# Mutating a nanobody against the CS1 type fimbrial major subunit

Target, the CS1 type fimbrial major subunit from Gammaproteobacteria: MPTEAFYVQPIGGDNWISTPQKLAYNPYTKKLDKLSKQMEAKSTIGSITGYLTNPAVMASGSDNIALSVKLGGVALSTTSTEVIKADDAKTGKLLELEVIPADAPVNGYAPGSYQGVVSMIFESEAP

Starting nanobody (VHH): QVQLQESGGGLVQPGGSLRLSCAASGDLSNLYSMGWYRQAPGHQRELVAVKYSGGSTDYTESVKGRFTISRDNARKMVYLQMNSLKPEDTAVYYCNAILEYRGDGVSLRIHYWGQGTQVTVSS

Computed backbone of the complex, before any changes:
């Protein structure tokens, strides 16, 4: 007998918007494009909290670019934070996941092919 | 949606054996790994064993040679065979699944956890 629903996942499976590697750097703003993806989230248990297993970064060798992660406008860190309150979680909600590269230092980003993993844990507990 | 349910925990004497089972439900098409973690009182949750979707395995040093992770893909099960148990193995054991959604440059990993099963090894 199915009793509970709890999930947070990308809509449509495993497709991601590419990170800015060929066209993404704007030399006038000195910014990389953010990654934005629709997520679906639901819980019949209670509110949904989330946190990162590690600080999010992209790396090319020893060169790192920090990543800020927001879900539904809520910043995620290694500290658990409520993302969706219980009433909204019960009916299900679409949320924007944003992965936002830190700005370049004064002399720009170090050259390289940057890759990273955003690793998240979501939990839901009855109030 | 992925849900994990552990079973097989219990009380056992030192030197004994237990087999933990984890039943997964939901869509596992993006599965990166399934594994076992454990947490003793006053300690952080630590990796015990992991089996990656490519077939390779990894174990924490203190259990190598004594614990074996295996997986039955058809039944969506992962197992932990624990032999030669020691009091230091006493902990709550958690099943873990990681799904990976690959992107161009940035990939997303989402962890799923079971509720845990108690293993107690007492002299």
């Amino acid at each position: 007998m199915p009793t509970e629903a709890f999930y947070v996942q990308p809509i449509g499976g495993d497709n991601w918007i590419s990170t800015p590697q060929k066209l993404a750097y704007n030399p006038y703003t000195k910014k990389l494009d953010k990654l934005s993806k629709q997520m679906e989230a639901k819980s019949t248990i209670g509110s949904i909290t989330g946190y990162l297993t590690n600080p999010a970064v992209m790396a090319s060798g020893s060169d790192n670019i920090a990543l800020s992660v927001k879900l539904g406008g809520v910043a995620l860190s290694t500290t658990s934070t409520e993302v969706i309150k219980a009433d909204d979680a019960k009916t299900g909600k679409l949320l924007e996941l944003e992965v936002i590269p830190a700005d370049a230092p004064v002399n720009g980003y170090a050259p390289g092919s940057y890759q990273g993993v955003v690793s998240m844990i979501f939990e839901s507990e009855a109030p | 949606q992925v849900q994990l349910q552990e079973s097989g925990g219990g009380l056992v004497q030192p030197g004994g054996s237990l087999r933990l089972s984890c039943a997964a439900s939901g869509d596992l098409s993006n599965l990166y790994s399934m594994g076992w973690y454990r947490q003793a009182p006053g300690h952080q949750r630590e990796l015990v064993a992991v089996k990656y979707s490519g077939g390779s395995t990894d174990y924490t040093e203190s259990v190598k040679g004594r614990f074996t992770i295996s997986r039955d893909n058809a039944r969506k099960m992962v197992y932990l065979q624990m032999n030669s148990l020691k009091p230091e193995d006493t902990a709550v054991y958690y099943c873990n699944a990681i799904l990976e959604y690959r992107g161009d440059g940035v990939s997303l990993r989402i962890h799923y956890w079971g509720q845990g099963t108690q293993v107690t090894v007492s002299s």

The site comprised the target strands Phe6–Pro10 and Val118–Glu123, nearby hydrophobic residues including Leu97, and a loop carrying Trp16. The binder's CDR3 ran alongside the second strand, hydrogen bonding through its backbone to target Gly116, Val118 and Met120. Numbering is sequential along each chain, not by an antibody scheme.

All structures and outcomes here were computed, so they are predictions of binding rather than measurements. Each round was compared with the template, the best design up to that point.

## Round 1: V106Y/H111I

V106Y/H111I, both in CDR3, was predicted to be deleterious. Binder Val106 had only grazed target Leu35, Met58, Gly116 and Val118, whereas Tyr106 reached Val8, Ile17, Met120 and Phe122 in a different pose. Binder Ile111 lay by target Glu123–Glu125, losing the histidine's hydrogen bonds to Ser119 and Met120. Either mutation could have displaced the loop.

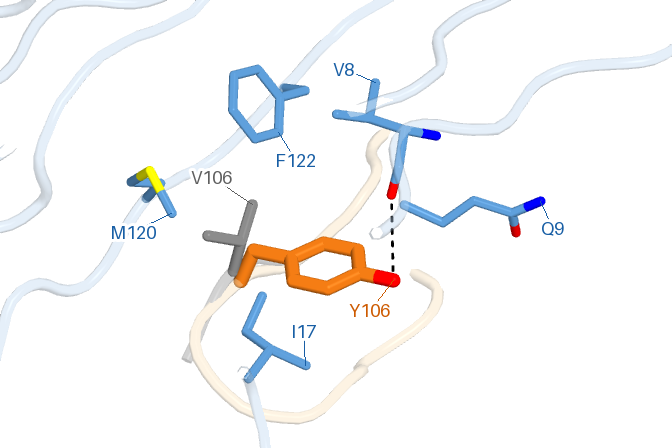
V106Y with the binders superposed, the old side chain gray, the new one orange, and target Val8, Ile17, Met120 and Phe122 blue. The close-ups each come from a single predicted structure, whose polar contacts are dashed; the text goes by what most predictions agree on, which may be fewer bonds.

## Round 2: Y101R/D104A

The prediction for Y101R/D104A was strongly deleterious, and the model could not place the binder reliably. Binder Tyr101 had rested against target Pro10 and Trp16, while Asp104 only brushed Ser18 and Gln21. Trading a ring for a charge on that nonpolar patch seemed the likelier cause, though it was not tested alone.

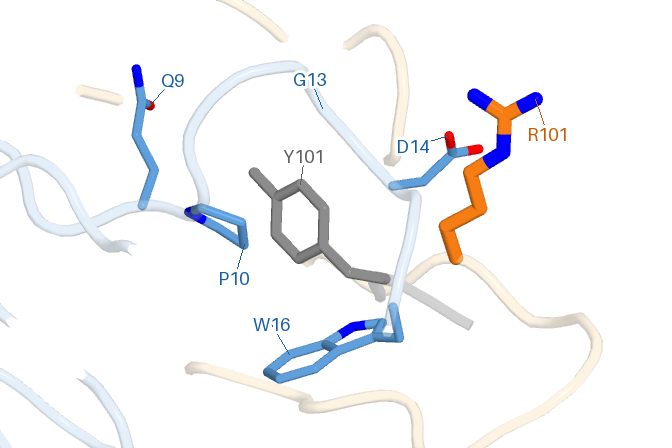
Y101R, superposed near target Gln9, Pro10 and Trp16.

## Round 3: D104R/L108R

D104R/L108R was also predicted to be deleterious. Binder Leu108 had sat among target Trp16, Leu97, Val118 and Met120. In the new pose, Arg108 instead touched target Phe6 and hydrogen bonded to its backbone, while Arg104 met Ser18. Burying a charge is costly, which may explain why position 108 left its pocket.

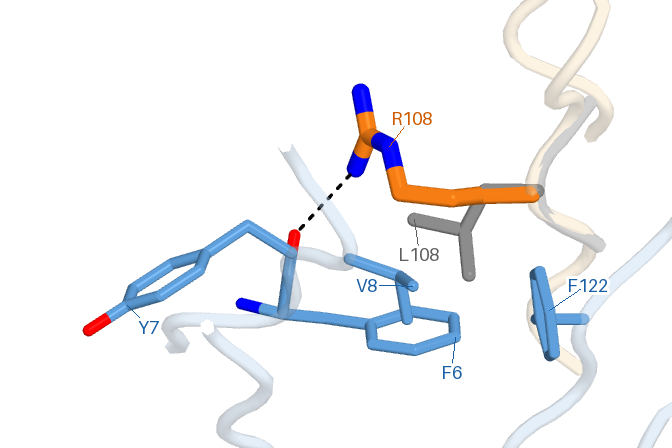
L108R with the binders superposed, near target Phe6, Val8 and Phe122.

## Round 4: H111D

On its own, H111D had a deleterious predicted effect. Binder Asp111 kept the backbone bond to target Met120 and the contact with Ile121, but lost Thr53 and the hydrogen bond to Ser119. A short, charged side chain probably covered this surface less well than histidine.

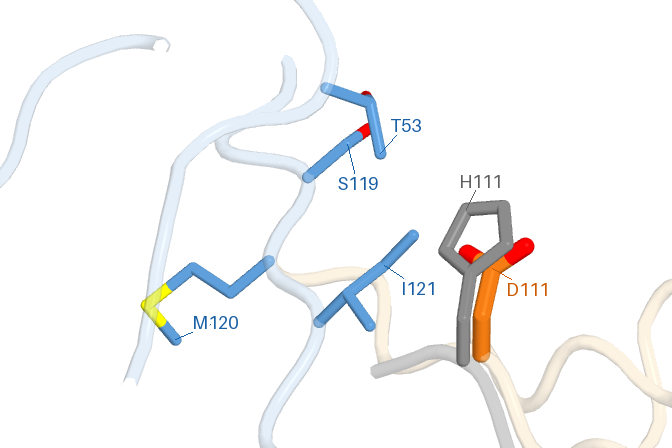
H111D beside target Thr53, Ser119 and Ile121.

## Round 5: D104S

D104S was predicted to be neutral, and the template was unchanged. Binder Ser104 formed a hydrogen bond to the backbone of target Gln21, a residue the aspartate had scarcely reached. The negative charge appeared to be dispensable here.

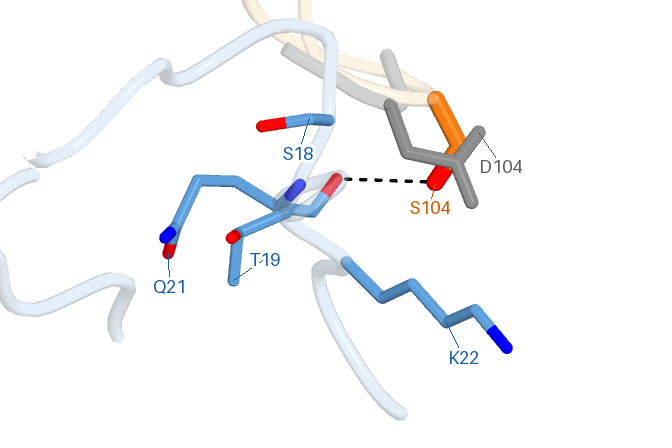
D104S near target Ser18 and Gln21.

## Round 6: V106E/H111M

V106E/H111M came out as strongly deleterious in the prediction, with no dependable binding geometry. Glutamate put a charge at a binder position bordering target Leu35, Met58 and Val118, and methionine removed the polar ring that had been beside Ser119. Their effects could not be separated.

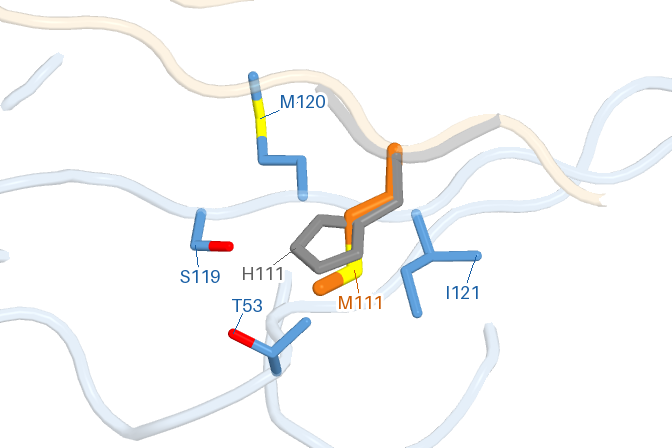
H111M, superposed near target Thr53, Ser119 and Ile121.

## Round 7: S107A

S107A was predicted to be deleterious. Binder Ala107 made the same backbone hydrogen bonds to target Gly116 and Val118 as the serine had, so the contacts did not explain the loss.

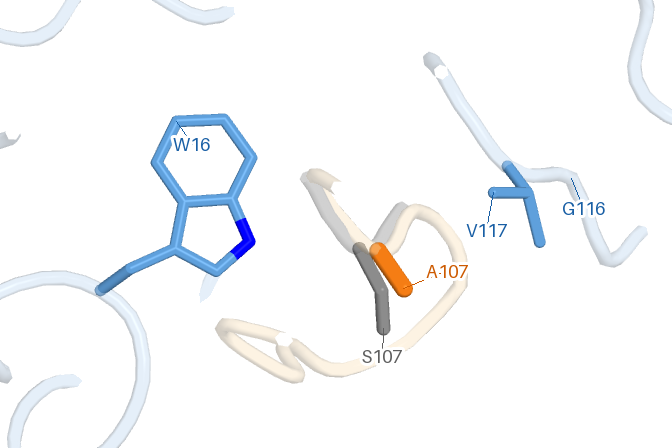
S107A beside target Gly116 and Val117.

## Round 8: L108I

L108I was predicted to be beneficial and became the template. Binder Ile108 stayed against target Trp16, Leu97 and Met120, exchanging Val118 for Met39. Elsewhere, binder Arg102 gained a backbone bond with target Ile17 and contact with Pro20, and Asp104 bonded to the Gln21 backbone. Isoleucine preserved the hydrophobic plug, and its β-branching may have suited the extended CDR3.

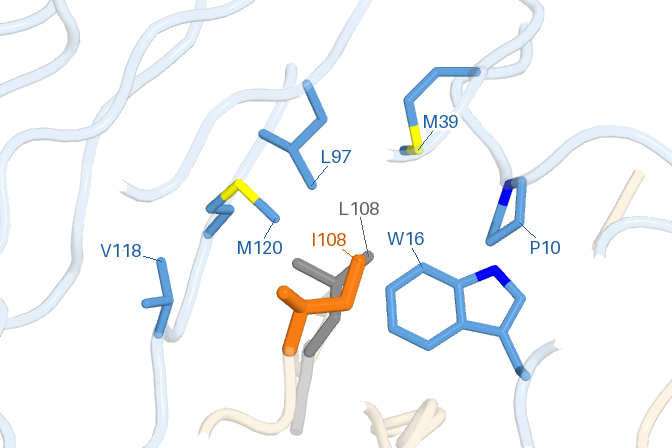
L108I among target Trp16, Met39, Leu97 and Met120.

## Round 9: V106R

For V106R, the predicted effect was strongly deleterious, leaving the binder's placement uncertain. In the template, binder Val106 lay against target Met58 and Val99. Together with the earlier glutamate and tyrosine variants, this suggested a preference for a compact nonpolar side chain.

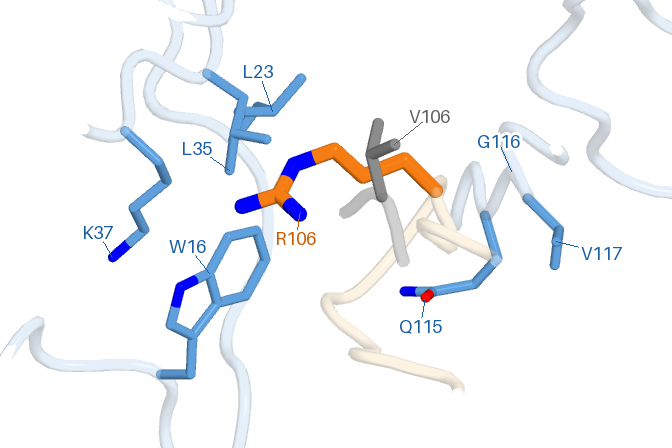
V106R, superposed near target Trp16, Leu23 and Leu35.

## Round 10: R109I/Y112T

R109I/Y112T was likewise predicted to be strongly deleterious. Binder Arg109 had covered target Val117 and Ser119 and paired with the Val118 and Met120 backbone. Ile109 paired farther along, with Met120 and Phe122, and touched Ile121. Binder Thr112 lost the tyrosine's hydrogen bond to target Val8 and found no lasting partner. The binder's Arg102 contacts and Asp104 hydrogen bond disappeared too, so blame could not be assigned to one mutation.

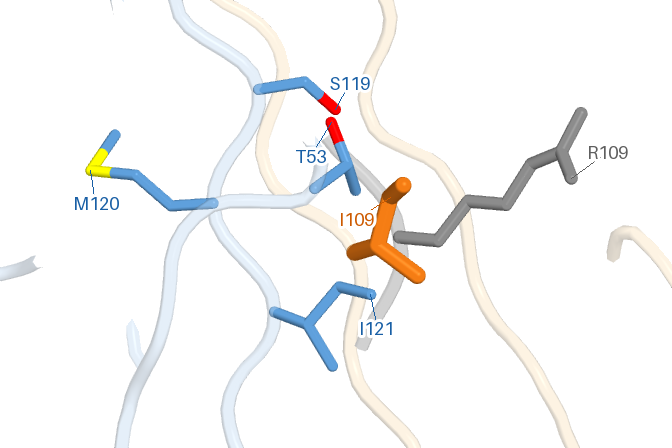
R109I with the binders superposed, near target Ser119, Met120 and Ile121.

## Round 11: Y101L

The model rated Y101L as deleterious. Binder Leu101 still touched target Pro10 and Trp16, but Arg102 let go of Ile17 and Pro20. New contacts from binder Gln1 to target Gln9 and from Asp104 to Lys22 did not compensate. The flat aromatic ring may have supported the loop better than leucine could.

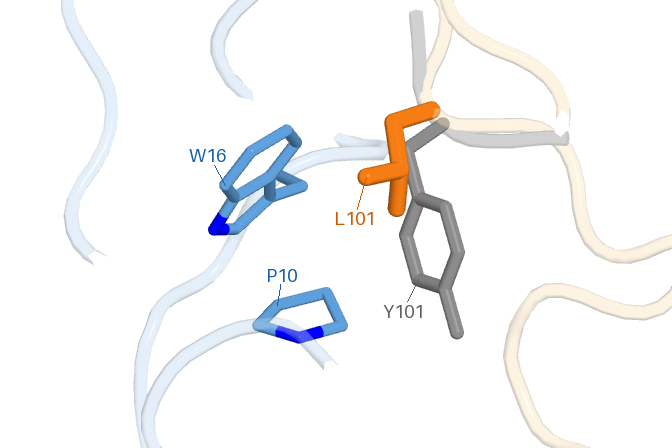
Y101L against target Pro10 and Trp16.

## Round 12: Y101I/D104E

A strongly deleterious effect was predicted for Y101I/D104E. Binder Ile101 kept target Trp16 but lost Pro10, and Glu104 exchanged Ile17 for Lys22 while bonding to Gln21 through its backbone. Binder Arg102 again detached, and Gly105 lost its bond to target Gln21. This fitted a preference for tyrosine at 101, although the glutamate may have contributed.

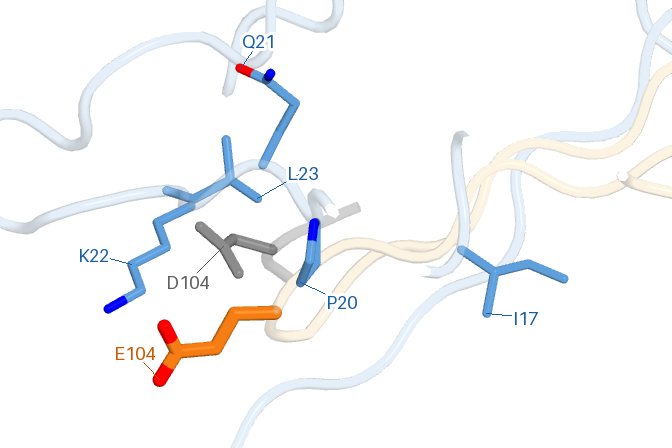
D104E near target Ile17, Gln21 and Lys22.

## Round 13: S107Y/I108P

S107Y/I108P was predicted to be strongly deleterious, and no trustworthy complex emerged. Binder Ser107 had paired with target Gly116 and Val118, and Ile108 had filled the pocket by Trp16. Proline lacks a backbone NH and distorts strands, so it plausibly disrupted this segment, but the bulky tyrosine could also have interfered.

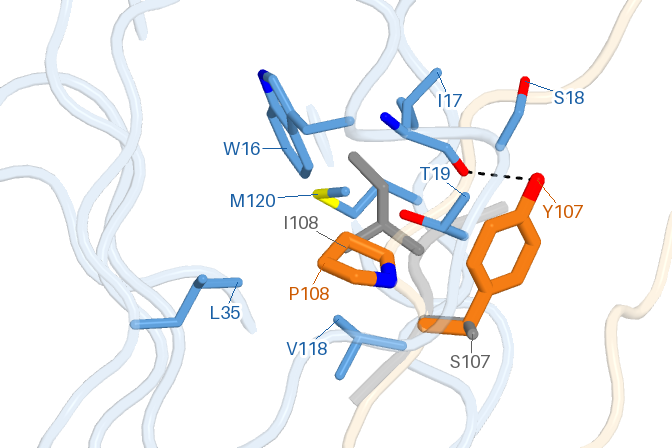
S107Y/I108P near target Trp16, Val118 and Met120.

## Round 14: G105L/R109K

G105L/R109K was predicted to be beneficial and was carried forward. Binder Gly105 had offered only backbone bonds, to target Gln21 and Gly116. Leu105 still bonded to Gln21, now paired with Val118, and set its side chain against Leu23 and Val118. Binder Lys109 paired with target Met120 and Phe122, showing that CDR3 had slid two residues along the strand.

Binder Tyr101 lost target Trp16 and Arg102 lost its contacts, while framework Gln1, Gln3 and Arg45 gained target Ala5, Glu4 and Pro127, respectively. Position 109 had slid similarly in round 10, so that shift alone was no advantage. Leucine's added hydrophobic contact may have made the difference, though it was not isolated.

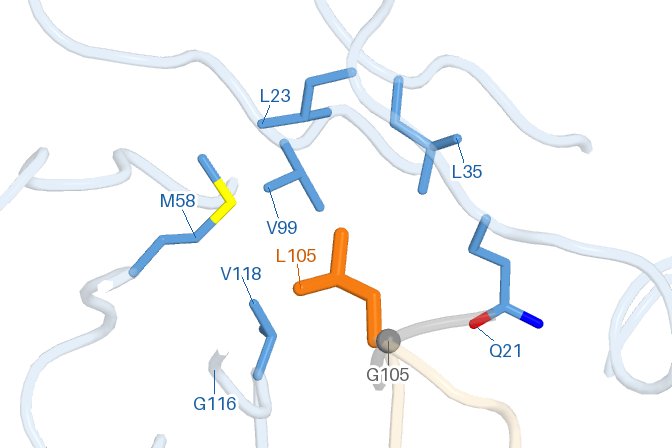
G105L with the binders superposed, near target Gln21, Leu23 and Val118.

## Round 15: N30R/H111S

The prediction for N30R/H111S was beneficial, and both mutations were kept. In the binder's CDR1, Asn30 had made no persistent contact, whereas Arg30 formed a salt bridge with target Asp14. Binder Ser111 retained the backbone bond to target Phe122, gave up Ile121 and added a hydrogen bond to Glu123. Binder Ile108 also gained target Trp16, and Lys109 gained Ser119 and Ile121. Both new side chains complemented acidic target residues, and either or both may have helped.

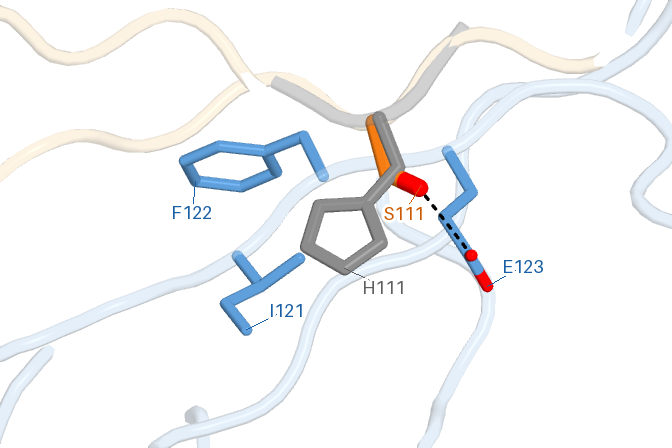
H111S beside target Ile121, Phe122 and Glu123.

## What the predictions favor

The best design carried N30R/G105L/L108I/R109K/H111S. Its predicted binding was far better than that of the start, and its interface was modelled with confidence.

Final sequence: QVQLQESGGGLVQPGGSLRLSCAASGDLSRLYSMGWYRQAPGHQRELVAVKYSGGSTDYTESVKGRFTISRDNARKMVYLQMNSLKPEDTAVYYCNAILEYRGDLVSIKISYWGQGTQVTVSS

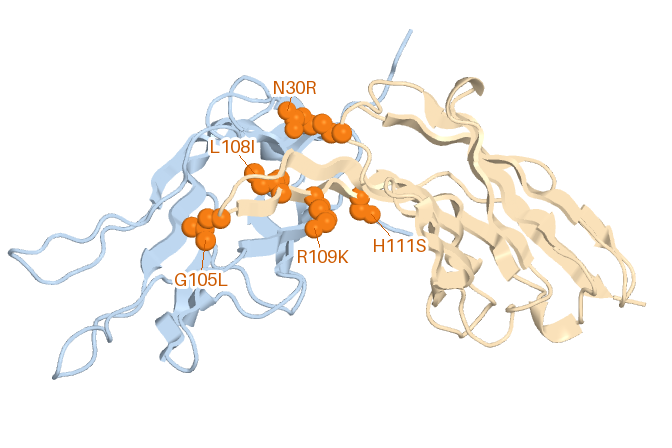
The final complex, with the target pale blue, the binder pale orange and the side chains that differ from the start as orange spheres.

The predictions favor a CDR3 that pairs like an extra β-strand with target Val118, Met120 and Phe122, through the backbone of binder positions 105, 107, 109 and 111. Aliphatic side chains anchored it in the final model: Leu105 by target Leu23 and Met58, Val106 by Trp16 and Leu97, Ile108 by Pro10, Trp16, Met39 and Phe122, and Ile110 by Phe6 and Val8. Of the mutations kept, only L108I was tested alone.

Around this core, the predictions favor binder Tyr101 by target Pro10, serine at 107, and a retained Tyr112, which ended beside target Phe6. Polar partners suited the edges, with binder Arg30 facing target Asp14, Lys109 facing Ser119, and Ser111 and Trp113 bonding to Glu123. The need at 111 may depend on the strand register, since its neighbors changed as CDR3 slid. Position 104 tolerated serine in the starting design.

The predictions argue against arginine at 106, leucine at 101, alanine at 107 and, in the original register, aspartate at 111. With less certainty, because the evidence came from paired mutations, they also disfavor charge or proline at 108, glutamate or tyrosine at 106, and other nonaromatic residues at 101.